The target is a DUF1249 domain-containing protein from Halomonadaceae.

Target sequence: MHRHETSITLNDLIYAVIPNLNSAEKLVFSTLDSLIEEATTPLDILKRTEQRQAFGLEVHRIRINLEHLLNSYRPEVDAILRSEGEHQGPVVEADHHEADAIRSAIDIYQHVCAFQRGERPHPHLNAKSSWQTFIAQTVTAWHQHCLYNVAIGLSGLPV

Starting minibinder sequence: SKEELMDKVVELARRLDEEAEGPVLILIGLDEKGEIHINMFFFKDGEPAIYRMLIFPPDESEERVLSTIEKSFRRAEEELRRQ

Predicted structure:
């Protein structure tokens, strides 16, 4: 059963999210590089190269925001590393850019895993989401991931 | 006891919503790992403006859970006022 990996401690970021993103990145780049080498037409080469570049930009955006989050917790990161993962770490507080980066990193890894099992087509890139898309994705992930879920304060929403 | 904690988190969130300076949406969750998820959206002029996510480890104390939620909420309201 695939886990919905929206839950994040600082320990999870260091030992799961980031290493899993690294592994997924390697597989996607290796796959795209092979497709570029095997392409027989200039149009296919261009398409695959654009896909590779777009994926690289997405991963770069994710890493910048994850680094920003980790820098906010520098002493706690150092403590977790010294404990060799024995600490769960502190509460993680993230803004919407950082939370989006965490979710995107998890989604990339989950798509790669599903692709390797033959359950999904190869990973694809989505356009940058709006506030409305981000809210909808966050509500959906929360409702699907959490066994207990309560929403408060819907009055005054612009819907 | 976890159920009792979650009831207290909901009670806090209802109070924060009632006291809120503007429209808010607070999503409260507990996952299968025992982690508490708090997602807070703050709205200004009919549009989303600030978001905060808090994820508490399973062994976090009740006092720290409740105080951190309130502190994060109030800090977000301060940021909203400055926009």
């Amino acid at each position: 059963m695939h886990r919905h990996e929206t839950s994040i401690t600082l320990n999870d970021l260091i030992y799961a999210v980031i290493p899993n993103l690294n592994s997924a990145e390697k597989l996607v780049f290796s796959t795209l590089d092979s497709l570029i080498e095997e392409a027989t037409t200039p149009l296919d080469i261009l398409k695959r190269t654009e896909q590779r570049q777009a994926f690289g930009l997405e991963v770069h955006r994710i890493r910048i925001n994850l680094e920003h989050l980790l820098n906010s917790y520098r002493p706690e990161v150092d403590a977790i590393l010294r404990s060799e993962g024995e600490h769960q770490g502190p509460v993680v507080e993230a803004d919407h850019h950082e939370a989006d980066a965490i979710r995107s990193a998890i989604d990339i890894y989950q798509h790669v895993c599903a692709f390797q099992r033959g359950e999904r087509p190869h990973p694809h890139l989505n356009a940058k989401s709006s506030w409305q898309t981000f809210i909808a994705q966050t509500v959906t992930a929360w409702h699907q991931h959490c066994l207990y879920n309560v929403a408060i304060g819907l009055s005054g929403l612009p819907v | 006891s976890k159920e009792e904690l979650m009831d207290k988190v909901v009670e806090l969130a209802r109070r924060l919503d009632e006291e809120a300076e503007g429209p808010v949406l607070i999503l409260i969750g507990l996952d299968e790992k025992g982690e508490i998820h708090i997602n807070m959206f703050f709205f200004k002029d009919g549009e989303p403006a600030i978001y905060r996510m808090l994820i508490f480890p399973p062994d976090e104390s009740e006092e720290r859970v409740l105080s951190t939620i309130e502190k994060s909420f109030r800090r977000a309201e301060e940021e909203l006022r400055r926009q």

Every structure here is predicted, and every binding outcome is inferred from those structures rather than measured.

## Trial 1: Positions 37 and 51

What happens with glutamate in place of the binder's His37, which touches target Ser7 and Cys146, and methionine in place of Tyr51, which lies against target Asp95, His96, Ala99, Trp131 and Phe134?

The variant is a poorer predicted binder than the starting design, which remains the template for further mutations. It cannot be placed reliably on the target. Losing either ring may cost useful packing.

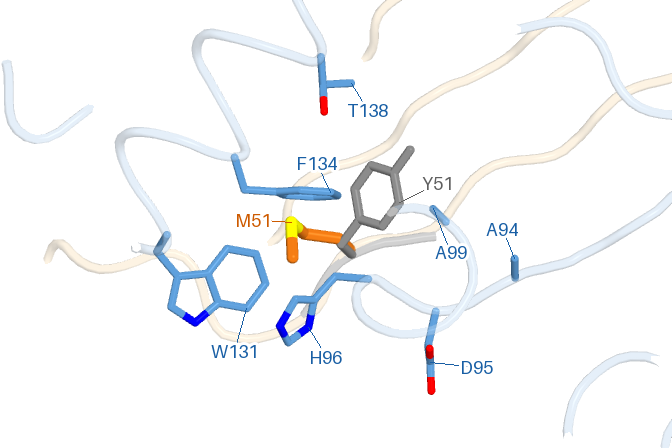
Methionine in place of Tyr51, overlaid on the template's pose near target Trp131 and Phe134, with the old side chain gray, the new one orange and target residues blue. Dashes in these pictures mark polar contacts in a single prediction; only those that persist from model to model count as bonds in the text.

## Trial 2: Positions 26 and 27

In the binder's first strand, Ile26 makes a backbone hydrogen bond with target Ile152, and Leu27 nestles against target Val139, Trp142 and Ala151. What do threonine in place of Ile26 and histidine in place of Leu27 do?

The modelled interface deteriorates sharply, leaving no dependable binding position. Both mutations add polarity, which probably suits this hydrophobic region poorly.

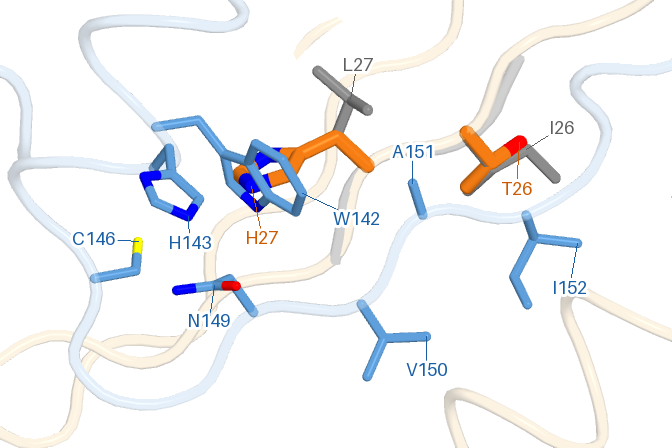
Threonine in place of Ile26 and histidine in place of Leu27, overlaid on the template's pose near target Trp142, Ala151 and Ile152.

## Trial 3: Positions 68 and 72

On the binder's second helix, Thr68 grazes target Val91 and Ser72 hydrogen-bonds to target Glu93. How do lysine in place of Thr68 and histidine in place of Ser72 fare?

The predicted effect is negative, and the binder's placement becomes uncertain. The larger side chains may fit badly where small hydroxyl-bearing ones sat.

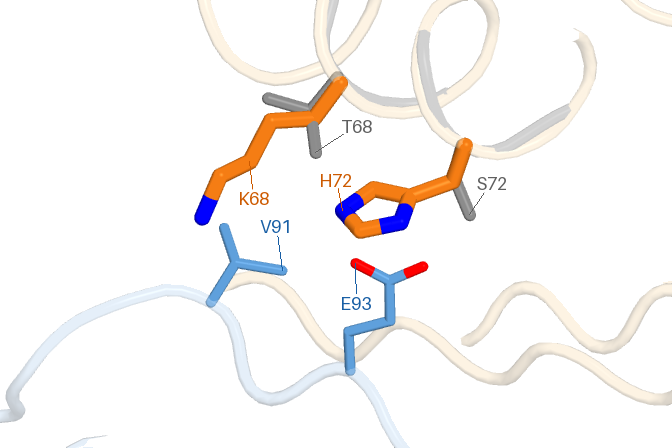
Lysine in place of Thr68 and histidine in place of Ser72, overlaid on the template's pose beside target Val91 and Glu93.

## Trial 4: Positions 7 and 27

What about glutamate in place of the binder's Asp7, which brushes target Tyr148, with phenylalanine in place of Leu27, beside target Val139, Trp142 and Ala151?

The pair is predicted to destabilize the complex greatly, and no convincing arrangement emerges. Phenylalanine is hydrophobic but may be too bulky here, although the glutamate could also contribute.

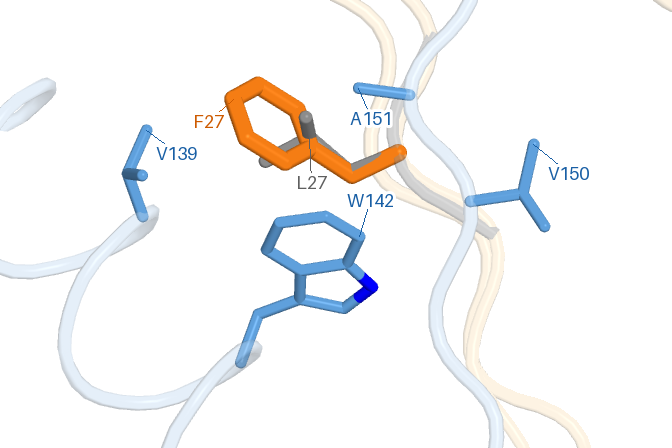
Phenylalanine in place of Leu27, overlaid on the template's pose among target Val139, Trp142 and Ala151.

## Trial 5: Positions 24 and 51

Binder Val24 skims target Ile152, Gly153 and Leu154, while Tyr51 covers the target patch containing Trp131 and Phe134. What follows from serine in place of Val24 and alanine in place of Tyr51?

This is a far poorer predicted binder, with no trustworthy placement. The setback exceeds that in trial 1, as might be expected if position 51 needs bulk, but the accompanying mutations differ.

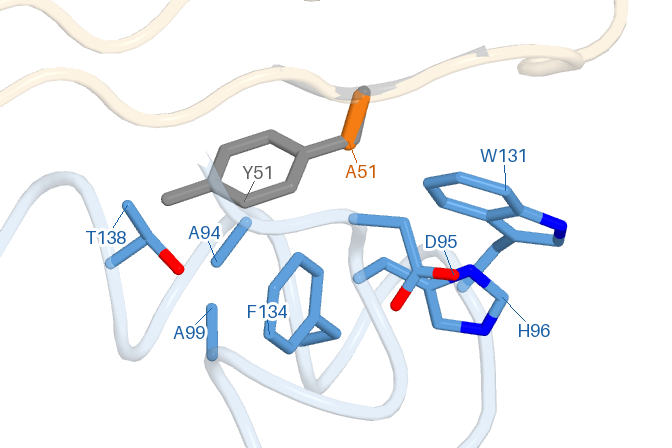
Alanine in place of Tyr51, overlaid on the template's pose near target His96, Trp131 and Phe134.

## Trial 6: Positions 50 and 59

Binder Ile50, in the third strand, lightly touches target Trp131, and loop residue Asp59 has no steady partner. What comes of leucine in place of Ile50 and asparagine in place of Asp59?

The modelled interface improves, and this variant becomes the template. Leu50 still only grazes target Trp131, and Asn59 brushes target Gln88. Elsewhere, binder Leu25 gains packing with target Leu157, and binder Lys33 no longer sits near the like-charged target Arg3. The mutated residues' own contacts explain little, so the benefit may be indirect.

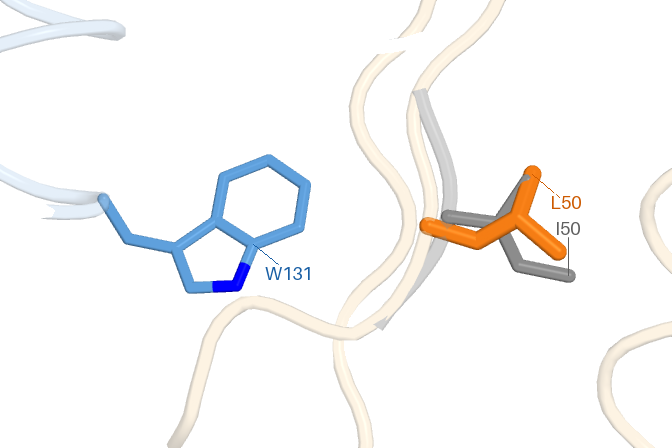
Leucine in place of Ile50, beside target Trp131.

## Trial 7: Positions 32 and 54

Binder Glu32 rests on target Leu147, and binder Leu54 on target Glu93. What is the effect of arginine in place of Glu32 and lysine in place of Leu54?

They are predicted to destabilize the complex. Arg32 keeps the Leu147 contact, but Lys54 finds no lasting partner, despite a charge that could complement Glu93. The binder shifts and its Tyr51 leaves target Asp95 and His96, which may contribute.

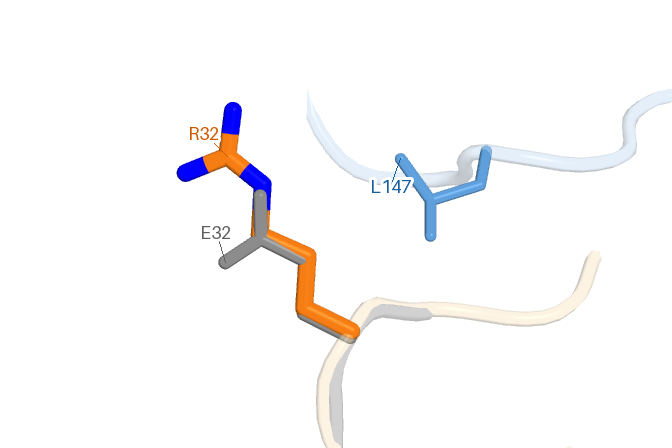
Arginine in place of Glu32 beside target Leu147, with the template overlaid on the new pose.

## Trial 8: Positions 41 and 55

Binder Phe41 presses against target Phe134, Ile135 and Thr138, while Ile55 touches target Ile8 and pairs its backbone with target Val92. How does the design respond to tyrosine in place of Phe41 and arginine in place of Ile55?

The predicted effect is strongly negative, with no reliable docking. Burying a hydroxyl or a charge in these largely nonpolar spots is a plausible cause.

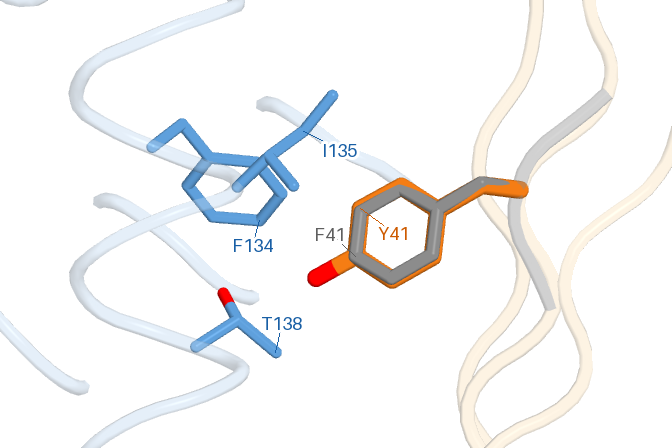
Tyrosine in place of Phe41, overlaid on the template's pose against target Phe134, Ile135 and Thr138.

## Trial 9: Positions 7 and 41

What if the binder has serine in place of Asp7, at the edge of target Tyr148, and leucine in place of Phe41, against target Phe134, Ile135 and Thr138?

The modelled interface deteriorates severely, and the binding position is unresolved. Together with trial 8, this suggests that position 41 needs a nonpolar aromatic ring, though neither trial isolates it.

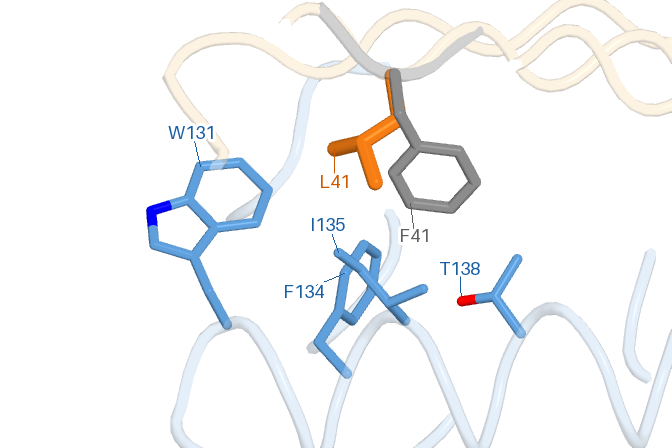
Leucine in place of Phe41, overlaid on the template's pose near target Trp131, Phe134, Ile135 and Thr138.

## Trial 10: Positions 52 and 60

Binder Arg52 forms a salt bridge with target Glu93, and loop residue Glu60 leans on target Val91. What do histidine in place of Arg52 and proline in place of Glu60 bring?

The result is a poorer predicted binder. Neither new residue holds a steady contact, the binder moves, and its Tyr51 parts from target Asp95 and His96. Shorter and mostly uncharged, histidine probably cannot sustain the salt bridge, while proline may constrain the loop.

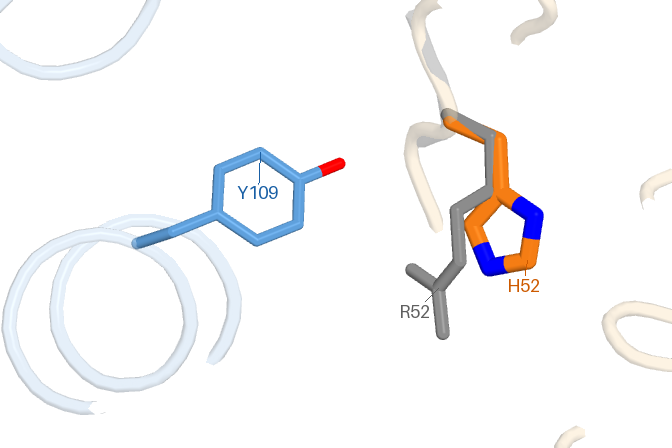
Histidine in place of Arg52 near target Tyr109, with the template overlaid on the new pose.

## Trial 11: Positions 54 and 63

Binder Leu54 lies against target Glu93, while Glu63, on the second helix, makes no consistent contact. What happens with asparagine in place of Leu54 and histidine in place of Glu63?

The pair is predicted to stabilize the complex greatly, and the variant becomes the template. The binder settles into a different position. Asn54 hydrogen-bonds to target Asn20 and Ser23, while His63 hydrogen-bonds to target Tyr15 and packs against it and Glu84.

Binder Glu35 exchanges a like-charged neighbour, target Asp12, for a salt bridge with target Lys26. Binder Phe41 reaches target Trp131, and binder Tyr51 trades target Asp95 and His96 for Cys113. The new hydrogen bonds likely favor this arrangement, but neither mutation can be credited alone.

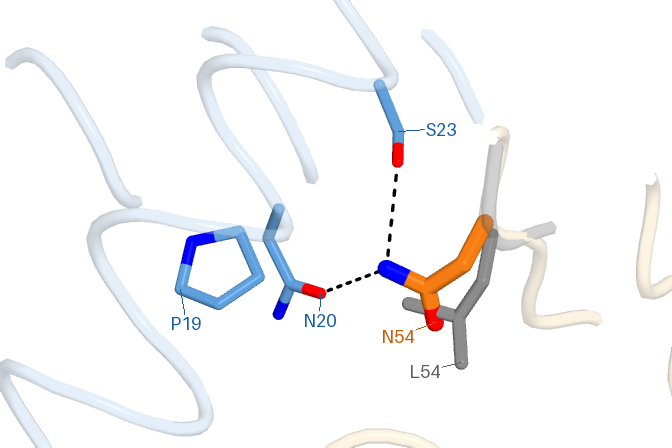
Asparagine in place of Leu54 near target Pro19, Asn20 and Ser23, with the previous template overlaid on the new pose.

## Trial 12: Positions 27 and 47

Binder Leu27 still meets target Val139, Trp142 and Ala151, and Glu47 just reaches target Lys128. How do isoleucine in place of Leu27 and aspartate in place of Glu47 compare?

Their predicted effect is large and negative. Ile27 only skims target Val139, Val150 and Ala151, and Asp47 has no steady partner. Despite gains elsewhere, binder Ile28 loses its hydrogen bond to target Trp142, and binder Val10 and Ala13 lose target Tyr148 and Ile152, respectively. Isoleucine branches closer to the backbone and may seat the strand less well.

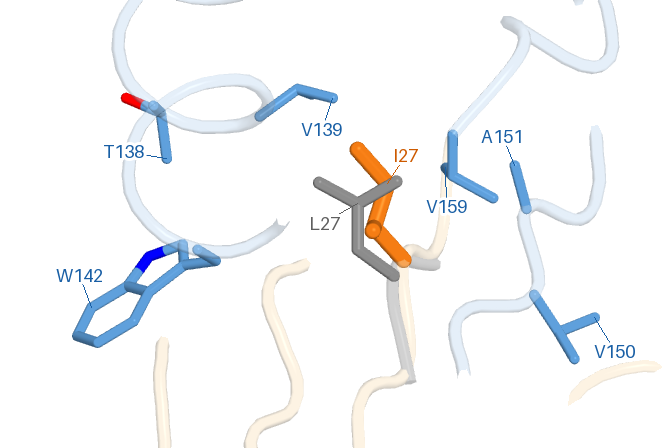
Isoleucine in place of Leu27, among target Val139, Trp142, Val150 and Ala151.

## Trial 13: Positions 52 and 54

Binder Arg52 now rests on target Tyr109, and Asn54 bonds to target Asn20 and Ser23. What follows from methionine in place of Arg52 and threonine in place of Asn54?

The modelled interface deteriorates greatly. Met52 and Thr54 keep only glancing contact with Tyr109 and Ser23, respectively, and a new hydrogen bond from binder Asp31 to target His145 does not compensate. Threonine may lack the reach of asparagine's amide.

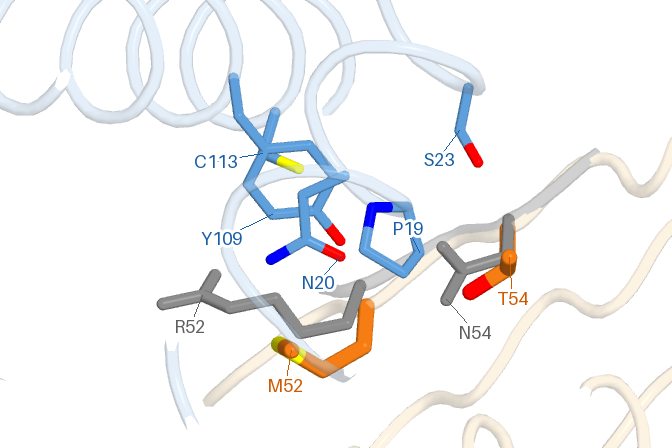
Methionine in place of Arg52 and threonine in place of Asn54, near target Asn20, Ser23 and Tyr109.

## Trial 14: Positions 35 and 49

What comes of leucine in place of the binder's Glu35, salt-bridged to target Lys26, and isoleucine in place of Ala49, which brushes target Trp131?

This is a much poorer predicted binder. Leu35 finds no stable contact, and Ile49 still only brushes Trp131. The binder shifts, and its Phe41, Tyr51 and Arg52 lose target Trp131, Cys113 and Tyr109, respectively. The salt bridge may help hold the template in position, though added bulk at 49 could also matter.

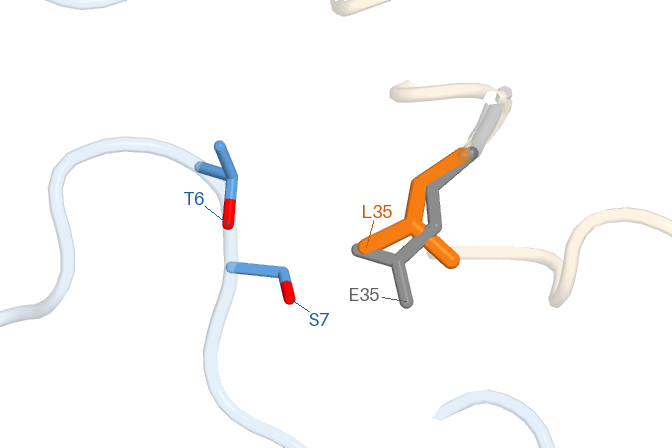
Leucine in place of Glu35 near target Thr6 and Ser7, with the template overlaid on the new pose.

## Trial 15: Positions 43 and 52

Binder Phe43 grazes target Ile135, and Arg52 lies against target Tyr109. What do leucine in place of Phe43 and glutamine in place of Arg52 do?

They are predicted to destabilize the complex strongly. Yet Leu43 packs against target Leu154, Gln52 keeps the Tyr109 contact and adds a hydrogen bond, and binder Thr68 bonds to the backbone of target Tyr15. Binder Phe41 does lose target Trp131, but the contacts do not readily explain so large a setback.

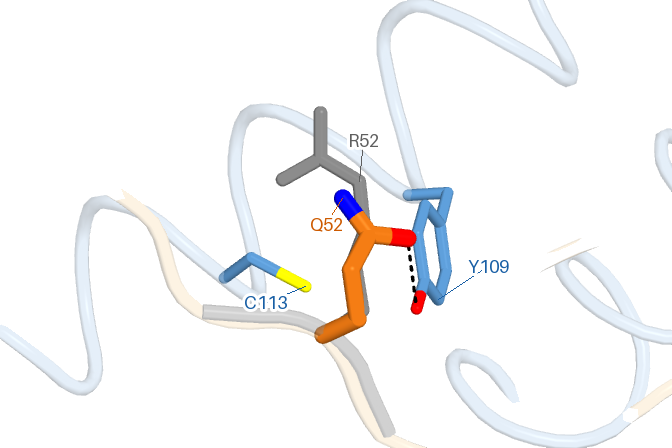
Glutamine in place of Arg52, beside target Tyr109 and Cys113.

## Trial 16: Positions 28 and 71

The backbone of binder Ile28 hydrogen-bonds to target Trp142 and Val150. Binder Lys71 hydrogen-bonds to target Asn11, forms a salt bridge with Asp12 and touches Tyr15. How do valine in place of Ile28 and alanine in place of Lys71 fare?

The predicted effect is negative, although binder Asp7 gains a hydrogen bond to target Tyr148. Val28 preserves the backbone bonds, whereas Ala71 retains only Tyr15. Losing lysine's polar contacts is therefore the likelier cause.

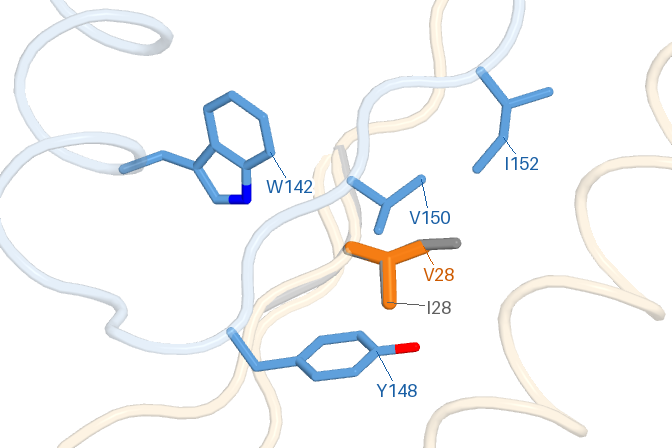
Valine in place of Ile28, near target Trp142, Tyr148, Val150 and Ile152.

## What the predictions favor

The best design comes from trial 11 and is a far better predicted binder than the start. It carries leucine in place of Ile50, asparagine in place of both Leu54 and Asp59, and histidine in place of Glu63.

Final sequence: SKEELMDKVVELARRLDEEAEGPVLILIGLDEKGEIHINMFFFKDGEPALYRMNIFPPNESEHRVLSTIEKSFRRAEEELRRQ

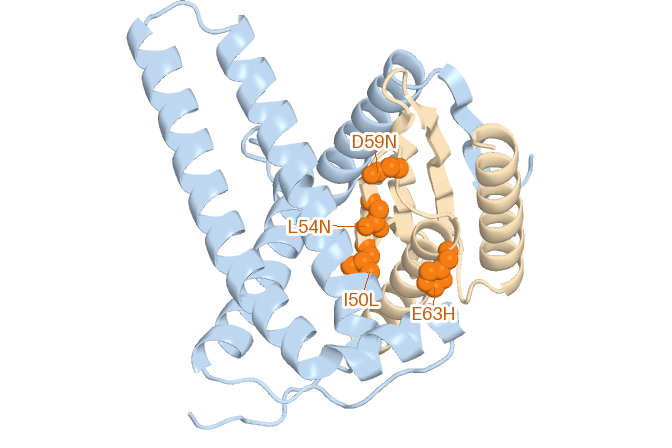
The whole final complex, with the target pale blue, the binder pale orange and side chains that differ from the start as orange spheres.

Because the mutations come in pairs, preferences at single positions are inferences. The predictions favor a first binder strand whose backbone, at positions 24, 26, 28 and 30, pairs with the target from Leu147 to Leu154, while the first helix covers target Tyr148, Val150 and Ile152. They favor leucine at binder position 27 against target Val139, Trp142 and Ala151, and aromatic Phe41 and Tyr51 against target Trp131 and Phe134.

Around this hydrophobic core, they favor matched polar groups: an amide at 54 for target Asn20 and Ser23, histidine at 63 for target Tyr15, and arginine at 52 against target Tyr109. Charges pair as well, with glutamate at 35 for target Lys26 and lysine at 71 for target Asp12.

The predictions argue against removing these polar partners, shrinking the aromatic residues or adding polarity to the core. Even conservative replacements, such as isoleucine at binder position 27 or tyrosine at 41, appear only in much poorer predicted binders.